# Fitting a helical minibinder to a DUF2478 surface

How does a small protein satisfy a surface where nonpolar side chains, exposed backbone and positive charges lie close together? The first need covering, while the others need polar partners or access to water. This is the problem posed by a site on the DUF2478 domain-containing protein from a Chloroflexota bacterium.

Target sequence: MRIILLTAERGAGKTTACQRLIALARADGCTPGGIVAPARYDTAGSKVGIDVVDVASGERRSLAMVERDALRATVGQYRFDPAVEAWALHVLLTSLDQPLDIAIIDEIGPLELLQGKGYAPVLERLPHARCRSAVILVRTSLAETLVERLRPLSPVTVRLTLTNRDEVPPTLLQEVQARG

Starting minibinder, 93 residues: GRLRELFRGVLELVERVLASPDPAYQVQAIYRLDDFLDEIEEAEERGELPSEEARRAKRILRRLARAVARNDAAELRRLLREVSRGSFRSFRR

Folding the sequences together gives this model.
């Protein structure tokens, strides 16, 4: 199984790159799955929340809403819906049990790596996953921690930048296919 | 304003990480650093923060985030001293 850790410079668009990878994979006869987590915007262009999309089915749910009351926020400036979070975790774990060509995991963050919450069970499942490859979105500040956590699986880090973002999705697809 | 408030919050959380090895402080600090990085970029785009100052601030904040994630106390102390010496003086008032 191939594990790719996708990091990005600010503004390069990790989730957008994954959506492009999904489209390319389908066009090439590969089977993508997992979760992507696109931002939701109001009509003025302000970020108001985060959705999650089951890649295989296209089902979309509202995972988080911007929360200005720090006492009500659960992660950063967001209030998460626990039922949607549990659903997304279930989709991820189920996807790892499928013979997918690519499982997208958007995203592993400080909650998972430092507190063992959120999607942390996915990390325990990866050594036993049935998919051919996984693309894990991770913050640059946590990439080294995640590499160490996944050391037995020999993950490869790919960095998305403003200058390479058009080339990364086809390059990732080639990486997934090269060592079947 | 908002930059000053975010700066103060980041400093407080980094001090808590140094004082106690509690993963919750590390998580909070990383999220707060991201919020501060976002606001620096928006202030630069609005012309409220010079590009050179924005670049210096972002470089130090990224190093802080990495040090927080690794619980690297020596690096955290070194970066806090660098911040105190004037790297972020425009945010301290």
């Amino acid at each position: 199984m191939r594990i790719i850790l996708l990091t990005a410079e600010r503004g390069a668009g990790k989730t957008t790159a994954c959506q492009r990878l999904i489209a390319l994979a389908r066009a090439d006869g590969c089977t993508p799955g997992g979760i992507v987590a696109p931002a939701r915007y109001d009509t003025a262009g302000s970020k108001v929340g985060i959705d999650v999309v089951d890649v295989a089915s296209g089902e979309r749910r509202s995972l988080a809403m911007v929360e200005r009351d720090a006492l009500r926020a659960t992660v950063g400036q967001y209030r998460f819906d626990p039922a949607v979070e549990a659903w997304a975790l279930h989709v991820l774990l189920t996807s790892l049990d499928q013979p997918l060509d690519i499982a997208i995991i958007d995203e592993i963050g400080p909650l998972e790596l430092l507190q063992g919450k959120g999607y942390a069970p996915v990390l325990e499942r990866l050594p036993h996953a049935r998919c051919r490859s996984a693309v894990i979105l991770v913050r640059t500040s946590l990439a080294e921690t995640l590499v160490e956590r996944l050391r037995p699986l020999s993950p490869v880090t790919v960095r998305l930048t403003l200058t390479n973002r058009d080339e990364v999705p086809p390059t990732l697809l080639q990486e997934v296919q090269a060592r079947g | 304003g908002r930059l000053r408030e975010l700066f103060r919050g980041v400093l407080e959380l980094v001090e808590r990480v140094l004082a106690s090895p509690d993963p919750a402080y590390q998580v909070q600090a990383i999220y707060r650093l991201d919020d501060f990085l976002d606001e620096i970029e928006e202030a630069e785009e609005r012309g409220e923060l010079p590009s050179e100052e924005a670049r210096r601030a972002k470089r130090i904040l990224r190093r802080l985030a990495r040090a927080v994630a690794r619980n690297d106390a020596a690096e955290l102390r070194r970066l806090l001293r660098e911040v105190s010496r004037g790297s972020f003086r425009s945010f301290r008032r």

All structures and binding outcomes here are computed, not measured. Each step makes one or more substitutions in the running best binder, initially the starting design.

## The arginines and the nonpolar patch

The first step is D34->P in helix 2, where the aspartate forms salt bridges with target R10 and R139. In your opinion, does this push the predicted affinity up or down?

Far down, and the starting design stays. The variant cannot be placed reliably on the target. Proline removes the charge and lacks the backbone NH that a helix uses, so both pairing and helix shape probably suffer.

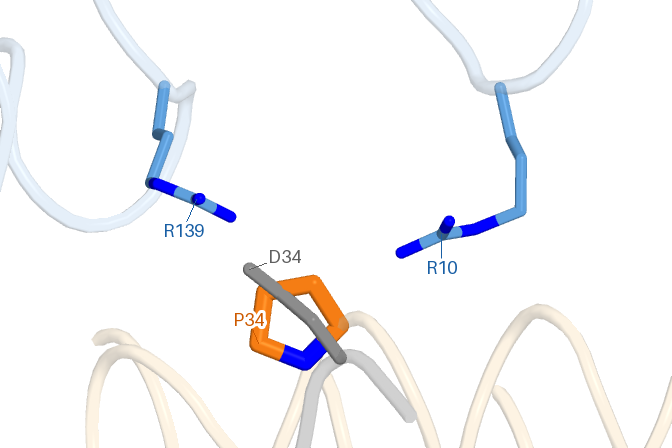
D34->P, with the variant overlaid on the earlier pose, shows the old side chain in gray, the new in orange, and target R10 and R139 in blue. Throughout, dashed lines are the polar contacts of just the one model drawn; the text counts only contacts that most of the models share.

A69->L enlarges a helix 3 residue that only grazes target L114, S141, L142 and T145. Is this variant expected to bind less well than the running best?

Yes, it is predicted to bind less well, and leucine is not kept. No dependable bound arrangement emerges, so contacts cannot explain the loss.

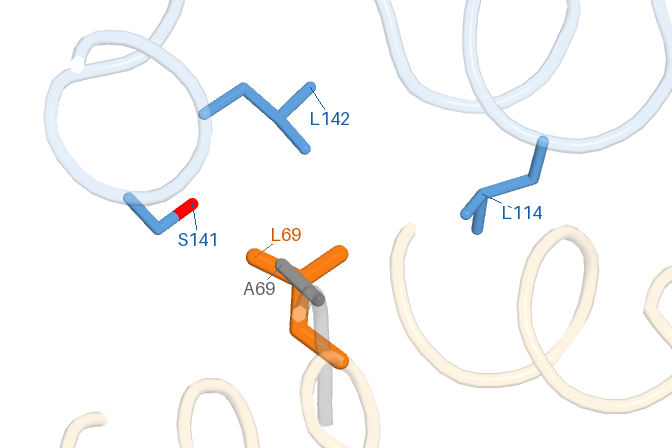
A69->L appears beside target L114, S141 and L142.

Binder E41, in helix 2, lies against target R10 and forms a salt bridge with it. Which way does the computed affinity move with E41->N?

It stays about level, and the running best is unchanged. Asparagine hardly reaches target R10, and binder P23 loses its contact with target L114. This particular salt bridge seems dispensable, perhaps because other binder acids serve the same arginine.

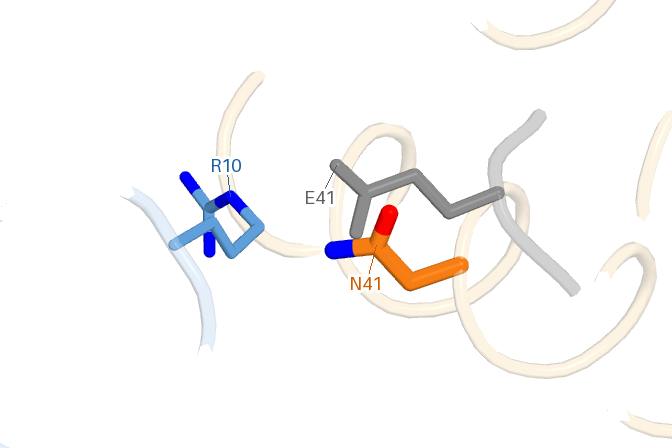
E41->N is drawn with target R10.

R62->E, A69->F and R70->H arrive together in helix 3. Binder R62 has no stable partner, A69 skims the nonpolar patch, and R70 pairs with target E144. Would you call the predicted affinity up or down?

Up, by a large margin, and all three enter the running best. Binder F69 nestles against target L113, L114, L142 and T145, while E62 brushes target R10 and H70 brushes target T145. Binder V27 also gains target L111. Burying the aromatic ring is a plausible cause, though the substitutions are not separated. Given the leucine result, simply adding nonpolar bulk at position 69 seems insufficient.

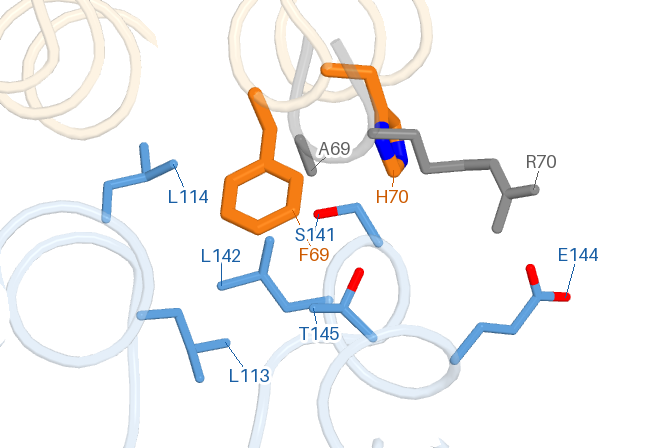
A69->F and R70->H are shown with target L113, L114, S141, L142, E144 and T145.

## The middle of helix 2

D35->E lengthens a residue that rests on target Q77 and hydrogen bonds to its backbone. Should this variant be expected to bind less well?

No, comparable binding is expected, and it is not adopted. Glutamate still rests on target Q77 without the hydrogen bond, suggesting that the bond contributes little.

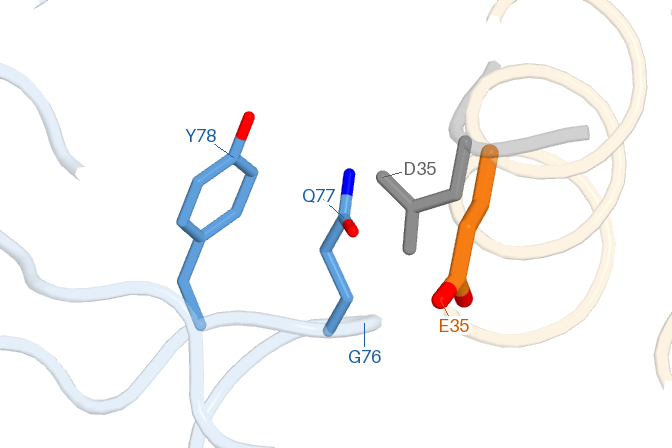
D35->E sits alongside target G76, Q77 and Y78.

Binder R32 lies against target G76 and Q77 and hydrogen bonds to the G76 backbone. Where does the modelled affinity go with R32->E?

Downward, so arginine stays. Glutamate makes a hydrogen bond to target Q77 but gives up the earlier contacts. Arginine's reach and hydrogen bond donors probably suit this exposed loop backbone better.

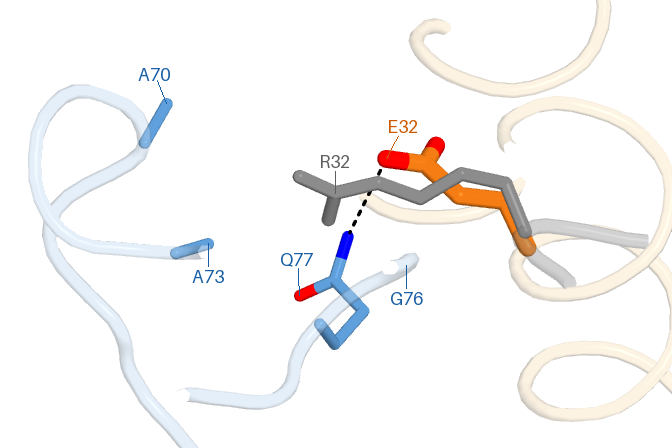
R32->E is pictured with target A70, A73, G76 and Q77.

I30->P replaces a side chain that presses on target P110. What is your view: does the predicted affinity rise or fall?

It falls sharply, and the substitution is dropped. The complex has no trustworthy geometry. Although proline is nonpolar, it probably distorts the helix that presents most of the interface.

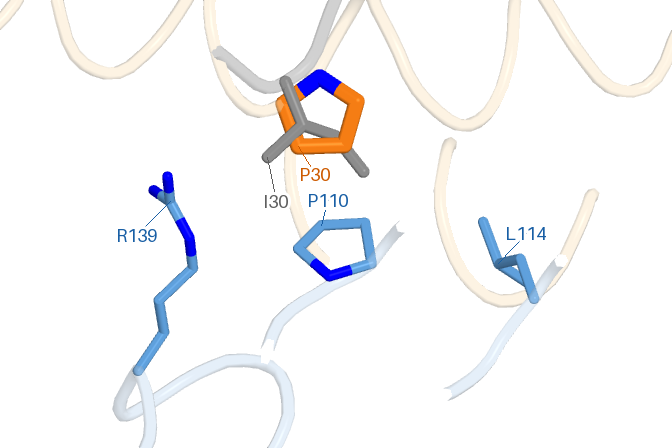
I30->P is seen near target P110, L114 and R139.

## Along the polar side of the interface

The next step combines D34->S, E41->L and R66->Y. In the running best, D34 pairs with target R139, E41 pairs with target R10, and R66 leans on target S141. Is a loss of binding to be expected?

Yes, a large loss is predicted, and none is kept. With no reliable placement, the new contacts are unknown. Removing two acids that face arginines may be costly, but the tyrosine could also contribute.

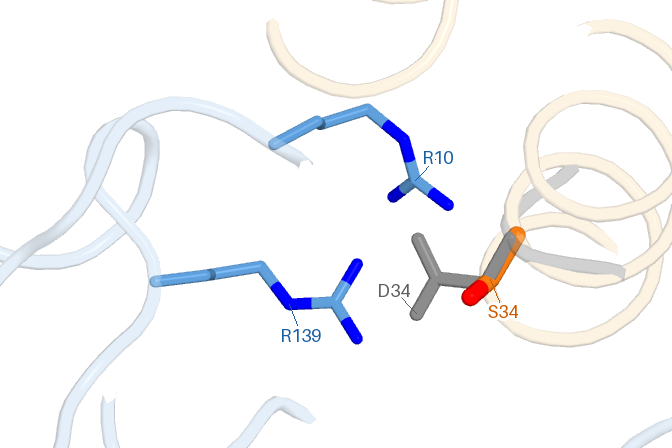
D34->S, with the variant superimposed on the earlier pose, is shown with target R10 and R139.

Binder R2, in helix 1, hydrogen bonds to target Q77 but sits near the like charge of target R68. Binder E41 pairs with target R10, and E42 touches target S46. In which direction do R2->E, E41->D and E42->F move the computed affinity?

Neither way to speak of, so the running best stands. Binder E2 has no lasting contact, D41 keeps the salt bridge, and F42 still meets target S46. Losing both a repulsion and a hydrogen bond at position 2 may roughly balance out.

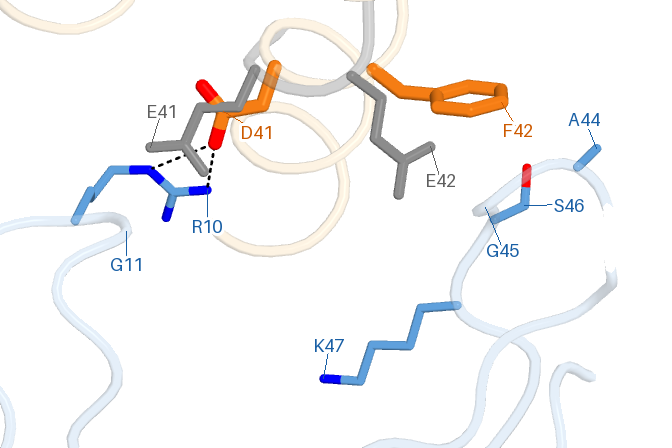
E42->F and E41->D appear with target R10, G11, A44, G45, S46 and K47.

D35->G removes the side chain that lies on target Q77 and bonds to its backbone. Do you think the predicted affinity goes up or down?

Up, and glycine joins the running best. It scarcely contacts target Q77, while binder Q26 gains target L114 and binder E41 stops lying against target R10, though their salt bridge remains. Glycine usually destabilizes helices, and the local contacts do not explain the gain. Possibly an acid here, whether aspartate or glutamate, costs more to strip of water than it earns back.

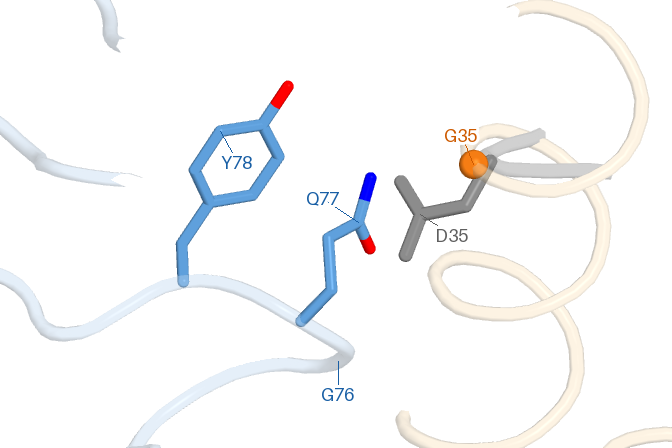
D35->G is displayed beside target G76, Q77 and Y78.

## The target's loops and neighboring helix

Y31->W, G35->S and E41->R come next. Binder Y31 rests on target V75 and P110, G35 grazes target Q77, and E41 pairs with target R10. Is this variant expected to bind less well than the running best?

Yes, its predicted binding is weaker, and it is set aside. Tryptophan reaches target I50, V75, G76, Y78 and F80 but leaves P110. Serine makes only light contact, arginine lies against target R10 and G11, and binder E42 loses target S46 and K47. Adjacent positive charges or the lost contacts may outweigh the larger ring's reach.

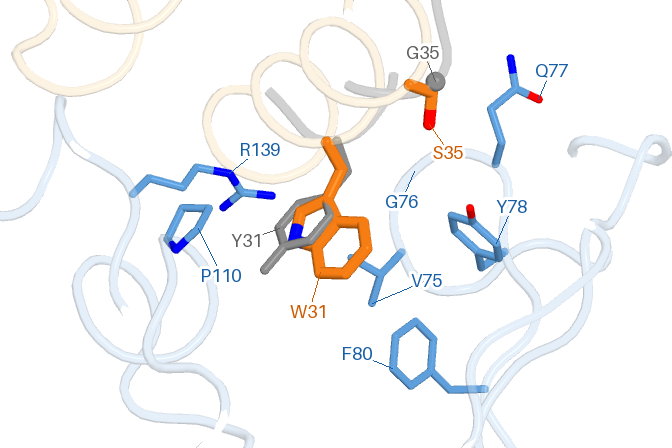
Y31->W and G35->S are drawn among target V75, G76, Q77, Y78, F80, P110 and R139.

Binder R32 touches target G76, binder R46 has no regular partner, and binder E62 just reaches target R10. Which way does the modelled affinity move with R32->Y, R46->E and E62->L?

Steeply downward, and nothing carries forward. The binder shifts position, with Y32 only brushing target T74 and V75 and L62 settling on target T140. Binder P23, V27 and Q28 lose contacts with target L114, L111 and G76, respectively. Losing arginine 32 may matter, as its earlier replacement suggests, but its share is uncertain.

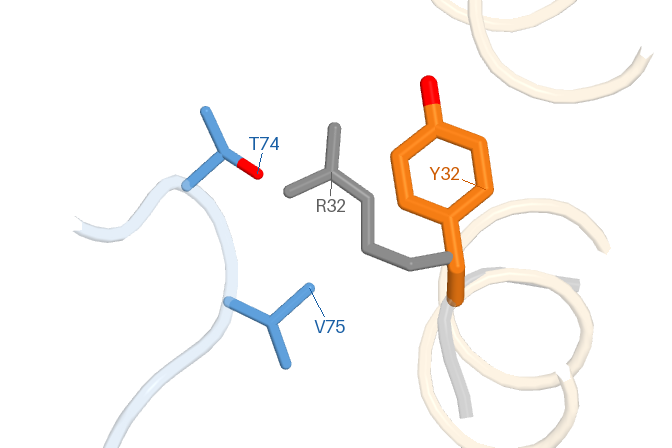
R32->Y, with the old binder overlaid on the new pose, is shown with target T74 and V75.

A24->V, V27->A and E42->N form one step. Binder A24 grazes target Q115, V27 fits against target P110, L111, L114 and Q115, and E42 touches target S46 and bonds to the backbone of target K47. Would you judge the predicted affinity to go up or down?

Down, and the running best holds. Binder V24 still only grazes target Q115, A27 loses both target leucines, and N42 has no steady partner. Binder D38 also loses its salt bridge to target K47. Poorer nonpolar coverage and lost polar contacts probably outweigh the new contacts of binder Q28 and Y31.

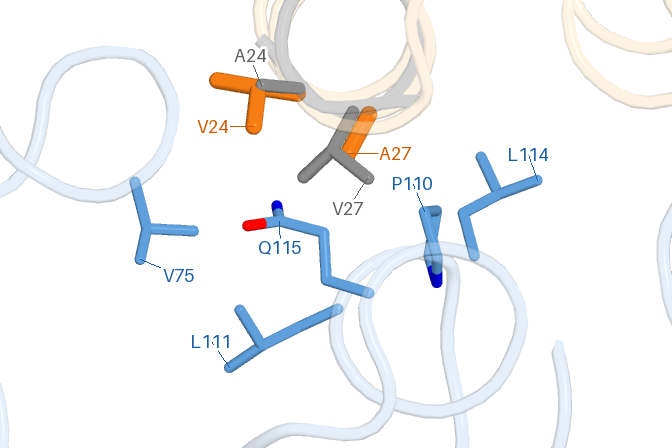
V27->A and A24->V appear with target V75, P110, L111, L114 and Q115.

## The arginine edge and helix 3

Binder D34 and E41 pair with target R139 and R10, respectively, and E62 skims target R10. Should a variant with D34->A, E41->R and E62->D be expected to bind less well?

Yes, it is predicted to bind far less well, and all three are discarded. Alanine hardly meets target R139, and the other two make no lasting contact. Since the salt bridge at position 41 seemed dispensable earlier, losing D34 is a likely cause, though the added positive charge may also hurt.

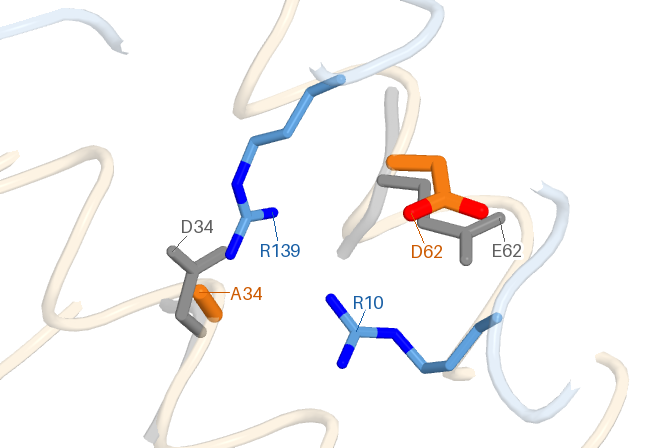
D34->A and E62->D are pictured with target R10 and R139.

Binder L37 lies against target R10, K58 has no stable contact, and R66 leans on target S141. Where does the computed affinity go with L37->I, K58->R and R66->A?

Upward, and this variant becomes the running best. Binder I37 and R58 both contact target R10, while A66 only brushes target S141. Binder F69 gains target P110, and H70 bonds to the backbone of target S141. A smaller residue at 66 may let helix 3 seat more closely, although no substitution is isolated.

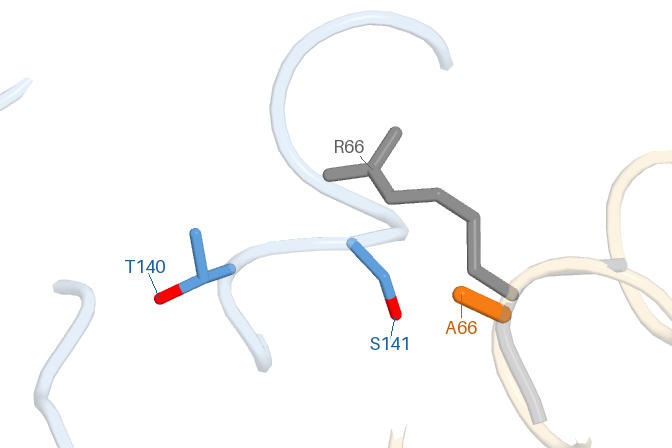
R66->A is shown beside target T140 and S141.

A66->H alone replaces that alanine, with its light touch on target S141. What is your opinion: is the predicted affinity pushed up or down?

Down, so alanine stays. Histidine also only skims target S141, and the newly gained contacts of binder F69 and H70 disappear. Those contacts are absent with arginine too, supporting the inference that bulk here hinders the seating of helix 3.

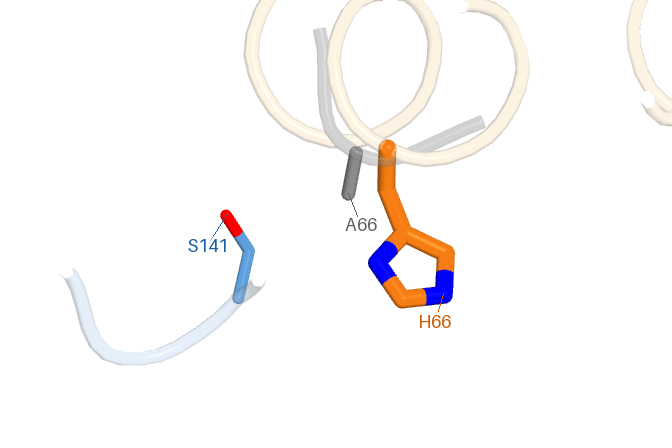
A66->H is drawn next to target S141.

## What this target wants

The overall best design carries D35->G, L37->I, K58->R, R62->E, R66->A, A69->F and R70->H. It is predicted to bind far better than the start, with a confidently modelled interface.

Final sequence: GRLRELFRGVLELVERVLASPDPAYQVQAIYRLDGFIDEIEEAEERGELPSEEARRARRILERLAAAVFHNDAAELRRLLREVSRGSFRSFRR

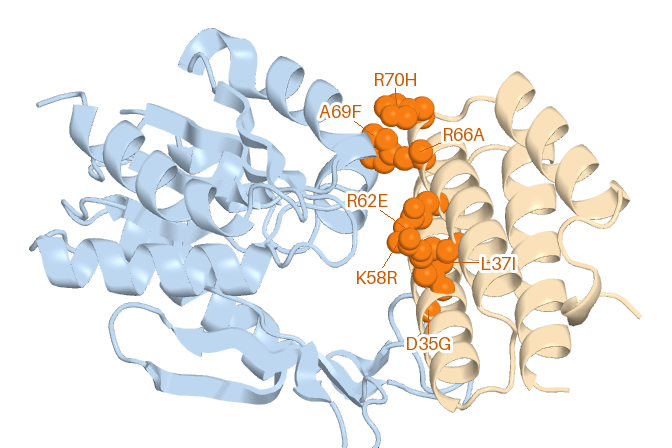
The whole final complex has the target in pale blue, the binder in pale orange, and side chains that differ from the start as orange spheres.

The predictions favor nonpolar coverage around target P110, L111 and L114, supplied by binder V27, I30 and Y31, with aromatic F69 extending it to target L113 and L142. Binder Q28 and R32 suit the loop around target G76. Acids at binder 34 and 38 complement target R139, R10 and K47, while position 41 tolerates asparagine. Small residues are favored at binder 35 and 66.

The predictions disfavor proline at binder 30 or 34, glutamate at 32, histidine at 66 and leucine at 69. On the less certain evidence of combined substitutions, they also argue against removing the acid at 34, shrinking V27 or placing arginine at 41.